# Reshaping a minibinder against a bacterial peroxiredoxin

The surface this binder covers on a bacterial peroxiredoxin is formed by helices rich in methionine and other nonpolar residues, together with a neighbouring loop. A few polar and charged side chains punctuate it. The binder is a helical protein of 72 residues that meets this surface mostly through its third helix.

Target sequence: MTEKMAMVVSTNEIDKLITIFNLALGGASMGMEVILFFSFHGLELLKKDKSGDSYQKPDRSLEKMMAHPKFPSIDQMVIMCKEMGVKFIACSQSMEFMGLTREDLLPVVDRVAGVATFLADAGDAKINLML

Starting binder: SSIEEQIRGARRVVRRLEREADPEDAREAREEFREDMRDAEDLSPEDRAFFALMRLYKTAARLKRAIRRQRQ

Predicted structure:
């Protein structure tokens, strides 16, 4: 039986996003089914048109490492997750509050679904995290 | 350490994917990783470990894409 990891992503803080993607990539590399459910500030990552203030500034030490030319950007980490089979779900309720449609979101988004669908999918997950 | 365990796990995944990919794609992915790690020699040991982990995940993603292009 494939172990499942489910994470609710409601933040645009860079240091938290790096933690989230490290866990997602780690879980996927271990053979887990990984599902990310994006709501509110987390949905900012999935928009095609991101404003310059879409992310909160990381702390100083993390900022230096992220400036290194070969360190993956947040956008590259999203692509890495997709290549590893991580599922990206956009919260339909959050989209409604934010005035977004599926056309406003990047192709990497696998589903638009509500909280009830997410809870049904995540109910038997071995690992459940909210960040 | 916990980061070293994650690195060992990521390396295991990369080695598995290298066996599935065409030899040329596997060689190119290994060369890219080596170049990336040479570019990171100025980082502290702790920062370099996390950098290496992220580069291993990027290498794994690159290999998965290459394998998909091969089609079975």

All structures here are computed, and each shift in binding reflects a model's assessment of the interface rather than a measurement. Every variant is built on and compared with the best design so far, called the parent.

## F50Q

What happens when glutamine replaces the binder's F50? Predicted affinity is lower, and the parent stays. In the third helix, F50 rests against the target's I18, M65 and F71, whereas Q50 reaches only M65. The binder's M54 also trades target N22 for M77. A polar amide is probably a poorer match for this oily patch than a phenyl ring.

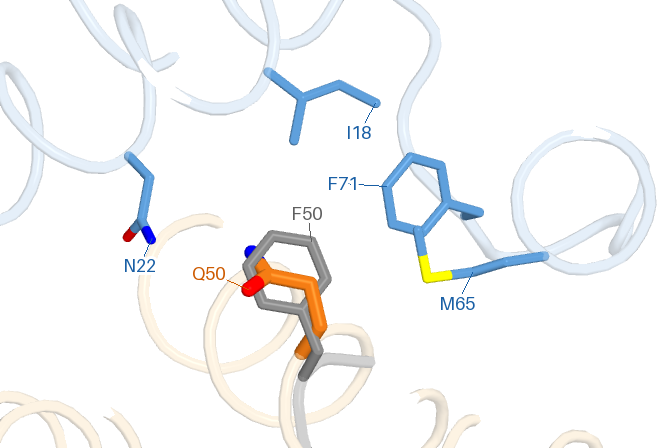
F50Q beside target I18, N22, M65 and F71, with the old side chain gray, the new one orange and the target's residues blue. In every panel, a dashed line is a polar contact in that particular model; the description keeps to bonds found in a majority of the models.

## F50Y, K64E and R65H

How do these third-helix changes fare together? They lower predicted affinity and are dropped. Y50 is still aromatic, yet it keeps only target M65, losing I18 and F71. E64 touches target M84 as lysine did, while H65 exchanges a salt bridge to target E83 for a hydrogen bond. Either the lost packing or the lost charge pair could be responsible.

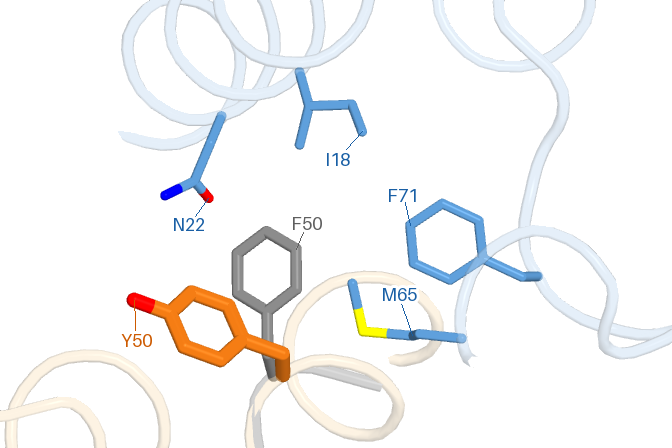
F50Y with target I18, N22, M65 and F71.

## D42E and R55K

Can changes that preserve charge make a difference? Predicted affinity is higher, and this variant becomes the parent. In a binder loop, D42 only grazes target H68, and E42 has no lasting contact. In the third helix, K55 keeps arginine's hydrogen bond to the backbone of target K70 and adds contact with P72. The slimmer lysine may fit the target loop better, though its effect cannot be separated from that of D42E.

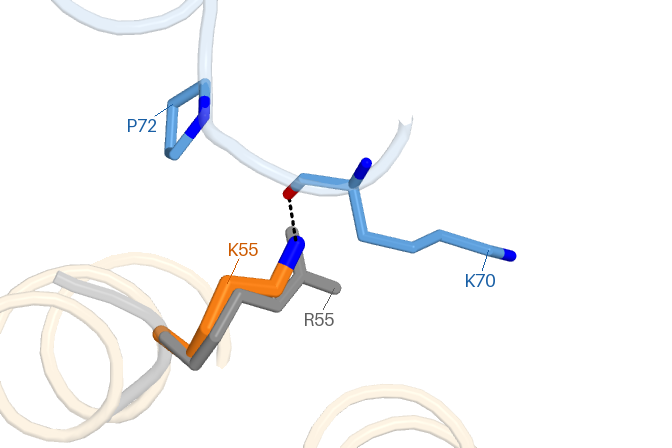
R55K near target K70 and P72.

## S2G

Does glycine near the binder's N-terminus matter? Predicted affinity is essentially unchanged, so S2 stays. Neither residue makes sustained contact with the target, which fits the lack of effect.

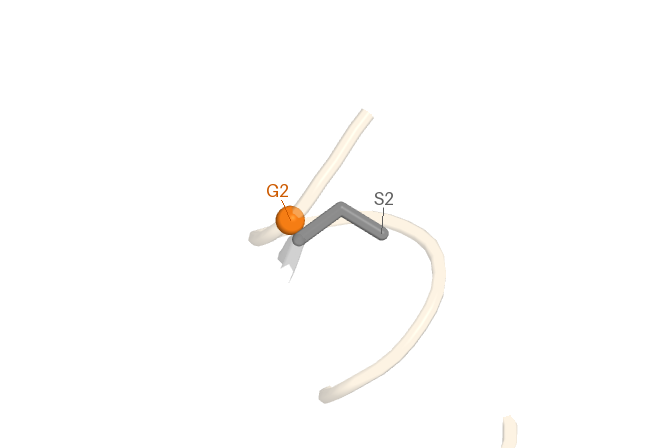
S2G, with no target residue close enough to draw.

## L43Y and R65N

What follows from a larger residue at 43 and a smaller one at 65? The pair has lower predicted affinity and is set aside. The binder's loop residue 43 touches target H68 as either leucine or tyrosine. N65 remains against target E83 but, being neutral, cannot form arginine's salt bridge. That loss is a plausible cause, although the bulkier tyrosine may contribute.

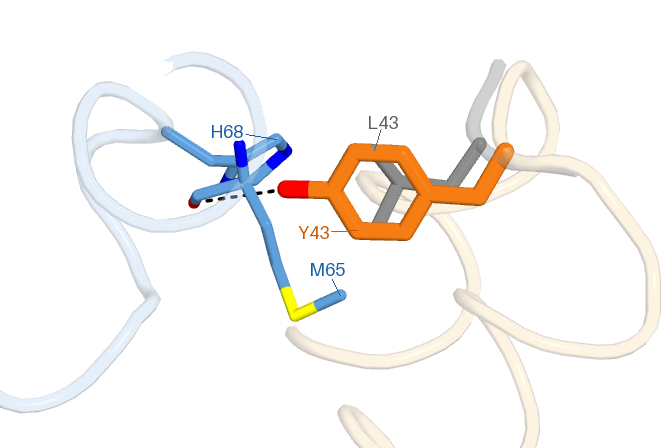
L43Y alongside target M65 and H68.

## D47E, Y57D and A60S

How does the third helix respond to this trio? Predicted affinity is far lower, and the parent is retained. The model cannot place the variant reliably, so only the old contacts offer clues. Binder Y57 lies over target L25 and G26, A60 meets M84, and D47 brushes M65. Putting a short, charged aspartate beside leucine could be costly, as could a hydroxyl beside methionine.

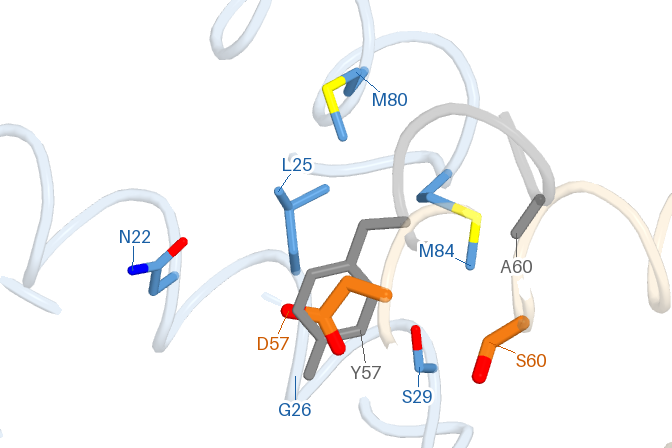
Y57D and A60S with target N22, L25, G26, S29, M80 and M84.

## F50R

Can arginine stand in for the binder's F50? It gives lower predicted affinity and is not kept. Here F50 touches target I18, N22, M65 and F71, while R50 holds only M65, which binder F51 now also meets. Glutamine, tyrosine and arginine all lose I18 and F71, suggesting that this patch prefers a side chain without a polar tip.

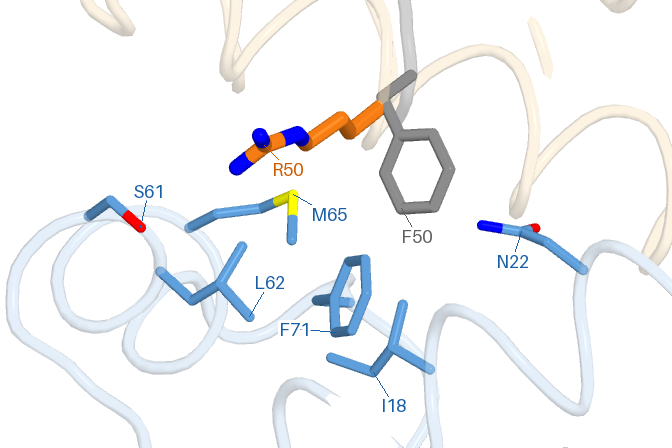
F50R among target I18, N22, S61, L62, M65 and F71.

## F51T and Y57L

What if both of these aromatic residues give way to smaller ones? Predicted affinity is much lower, leaving the parent in place, and no dependable binding arrangement emerges. In the parent, F51 spans the target loop at H68, K70 and F71, and Y57 covers L25 and G26. Threonine and leucine probably leave some of that surface uncovered, but their individual costs are unknown.

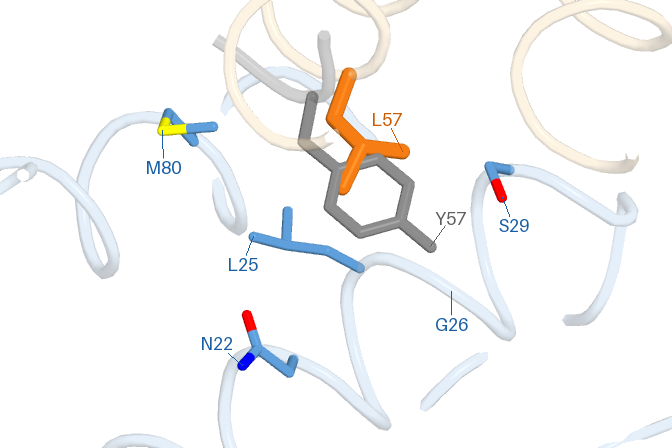
Y57L near target N22, L25, G26, S29 and M80.

## E35D, F51L and R68K

Are these chemically similar replacements interchangeable with the originals? The variant is discarded, since its predicted affinity is lower. L51 retains target F71 but loses H68 and K70. Nearby, binder M54 loses target F71, and K55 shifts from P72 toward K70. Binder K68 makes neither arginine's salt bridge to target E83 nor its hydrogen bond to that residue's backbone. In the second helix, D35 gives up a marginal touch on target K70. Shorter reach may be the shared problem.

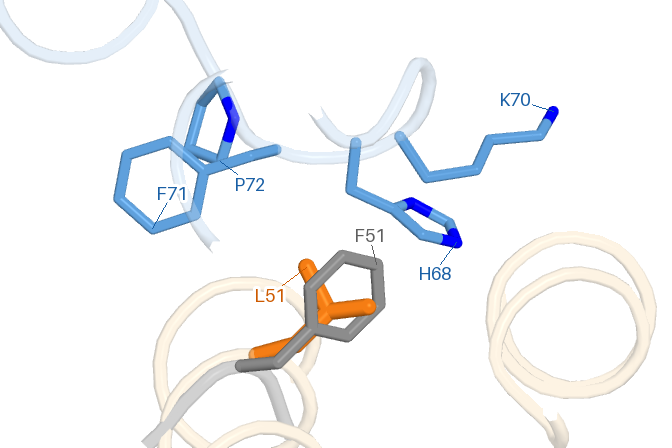
F51L beside target H68, K70, F71 and P72.

## M54F

What does an aromatic ring do in the middle of the third helix? Predicted affinity hardly moves, so M54 stays. Methionine contacts target F71, P72 and M77, while phenylalanine gives up P72 and adds I18, F21 and N22. Binder Y57 gains a hydrogen bond to target N22, but F50 loses N22 and F71. The new ring appears to take over some of its neighbour's surface, so gains and losses may cancel.

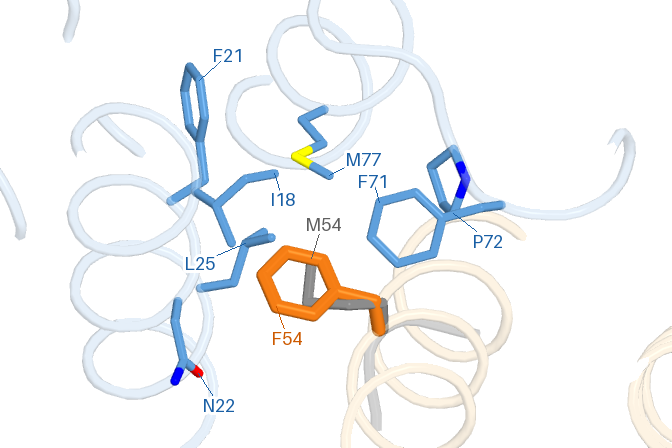
M54F amid target I18, F21, N22, L25, F71, P72 and M77.

## D47F, A61L and R68Y

What comes of adding hydrophobic bulk along the third helix? Predicted affinity falls far lower, and the changes are abandoned. The variant's placement is too uncertain to read contacts from. In the parent, A61 nestles against target M80, E83 and M84, where leucine may not fit. Y68 cannot reproduce the salt bridge to target E83, and F47 puts a large ring where aspartate skims M65. Any of these could contribute.

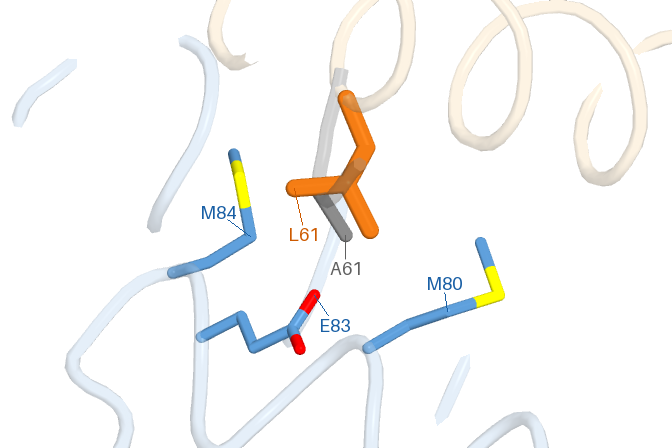
A61L facing target M80, E83 and M84.

## D39N, F51I and M54R

Where does this combination lead? Its predicted affinity is also far lower, and the parent carries on. The model finds no convincing way to dock it. Binder M54 normally sits among target F71, P72 and M77, a nonpolar setting likely to resist arginine's charge. F51I removes the ring covering the target loop, and D39N alters a second-helix residue that has a backbone hydrogen bond with target H68. The blame cannot be divided among them.

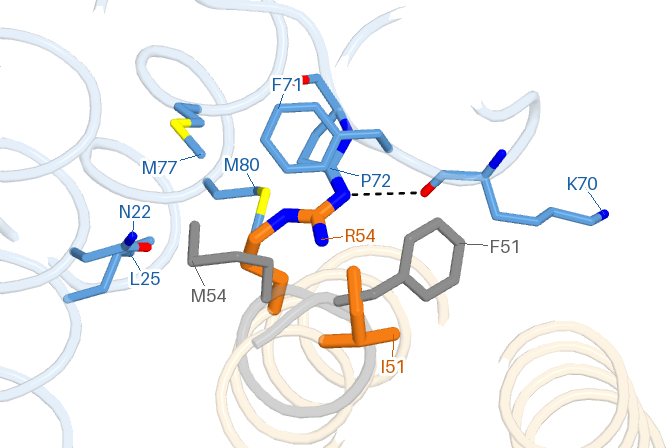
M54R and F51I with target N22, L25, K70, F71, P72, M77 and M80.

## V13F

How does a larger side chain fare in the first helix? Higher predicted affinity makes this the new parent. Binder V13 touches target S29, and F13 keeps that contact while extending to M84, although binder K64 loses its own contact there. Because the change comes alone, it earns the credit, most likely by laying its ring against the nonpolar methionine.

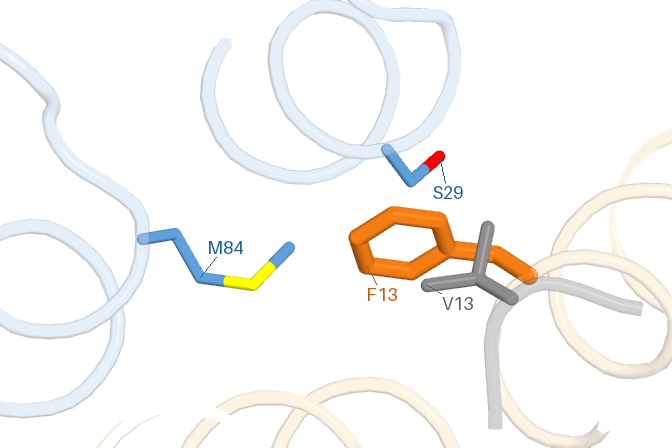
V13F next to target S29 and M84.

## S2G, F50Q and K58A

What happens when S2G and F50Q are joined by K58A? Predicted affinity is about level with the parent's, and none is adopted. G2 stays clear of the target, and Q50 again keeps only target M65. A58 touches target M80 as lysine does, binder M54 gains M77 and M80, and binder Q6 loses its hydrogen bond to N22. The earlier cost of F50Q may be offset by K58A or cushioned by F13, so it seems to depend on context.

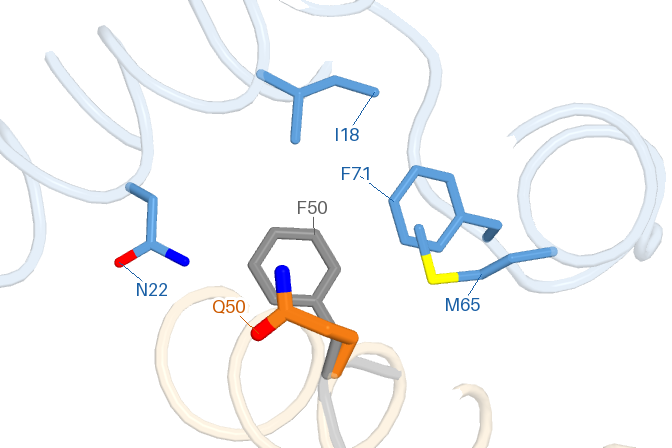
F50Q with target I18, N22, M65 and F71.

## F13V and K55R

What if positions 13 and 55 return to their starting residues? Predicted affinity is lower by a wide margin, so F13 and K55 remain. V13 no longer reaches target M84, which binder K64 picks up again. R55 keeps the hydrogen bond to target K70's backbone but leans on K70 in place of P72. This agrees with the earlier gains, without showing how much each reversal costs.

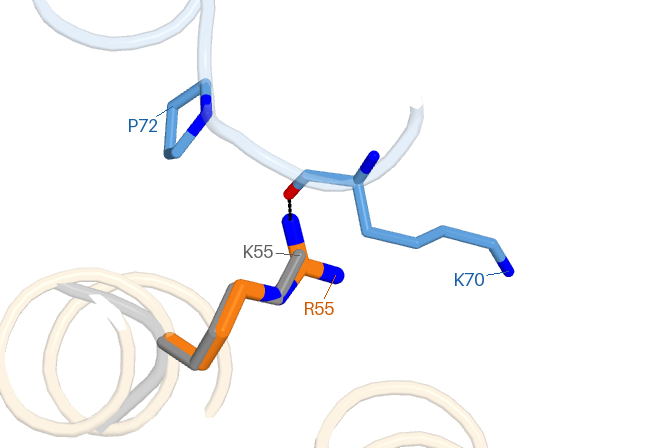
K55R near target K70 and P72.

## E4Q

Does neutralizing this first-helix glutamate have an effect? There is no appreciable difference in predicted affinity, and E4 is kept. Neither side chain engages the target consistently, so this charge seems to matter little to the interface.

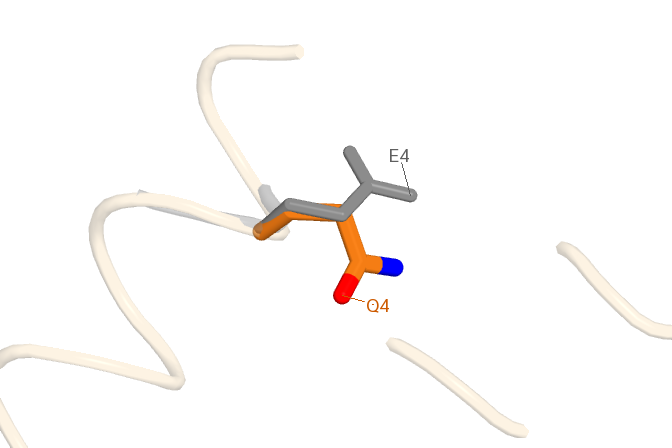
E4Q, with no target residue near enough to show.

## D36Q

And what of neutralizing an aspartate in the second helix? This time predicted affinity is far lower, and D36 stays. It lies against target K70 and forms a salt bridge with it, whereas Q36 scarcely reaches the lysine. Binder K55 also slips from target P72 toward K70. The charge pair probably both attracts the target loop and helps position it.

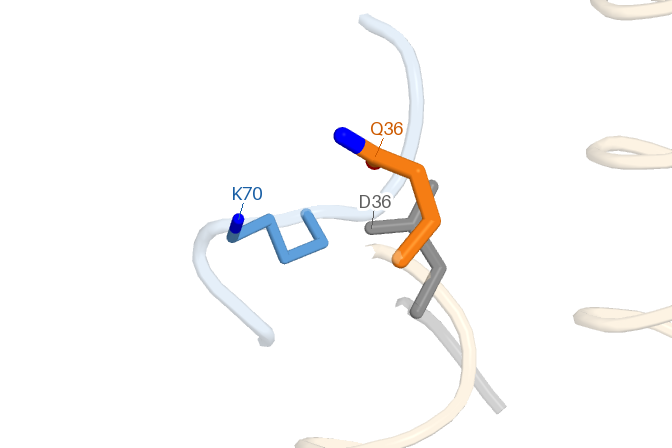
D36Q beside target K70.

## R34E, Y57R and K58A

How does this rearrangement of charges turn out? Predicted affinity is higher, and all the changes are carried forward. R57 keeps target L25, gives up G26 and hydrogen-bonds to N22. Unlike aspartate or leucine, arginine offers both a long nonpolar stem and a hydrogen-bond donor, which may suit this spot. A58 still meets target M80, and binder residue 34 makes no stable contact in either form. Elsewhere, binder D47 and F51 settle against target M65 and M54 gains M77, while A60 loses M84. No individual change can be credited.

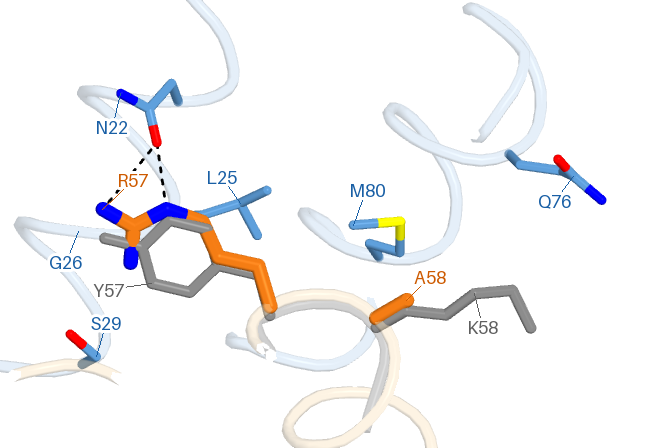
Y57R and K58A with target N22, L25, G26, S29, Q76 and M80.

## What this target wants from a binder

The best design overall is that last variant, carrying V13F, R34E, D42E, R55K, Y57R and K58A. Its interface is modelled with confidence, and its predicted affinity is far higher than the starting binder's.

Final binder: SSIEEQIRGARRFVRRLEREADPEDAREAREEFEEDMRDAEELSPEDRAFFALMKLRATAARLKRAIRRQRQ

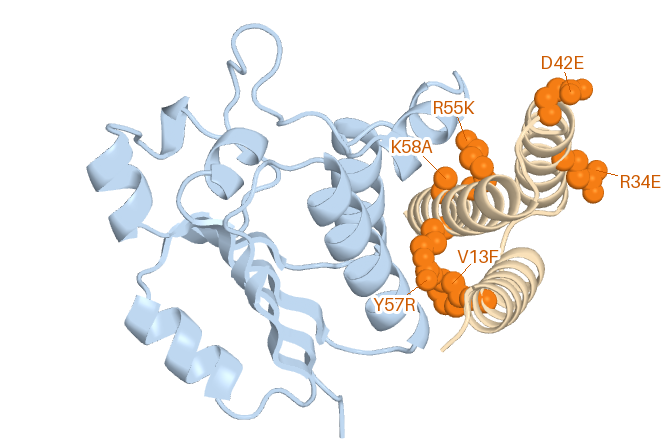
The final complex, with the target pale blue, the binder pale orange and side chains that differ from the start as orange spheres.

The predictions favor a nonpolar core on the binder's third helix: phenylalanine at 50 for target I18, M65 and F71, phenylalanine at 51 over the target loop, and methionine or phenylalanine at 54. From the first helix, they favor phenylalanine at 13, reaching target M84.

Around that core, the clearest polar preference is binder D36, paired with target K70. The favored design also has K55 at the backbone of target K70, R57 and Q6 at N22, R65 and R68 at E83, and small alanines at 58 and 61 against M80. Support for these comes from modelled contacts and combined changes, so it is less certain.

The predictions argue against removing the charge at 36 and, in most settings, against polar groups at 50. More tentatively, they disfavor smaller residues at 51, a charge at 54, aspartate or leucine at 57, bulk at 61, and replacing the arginines that face target E83.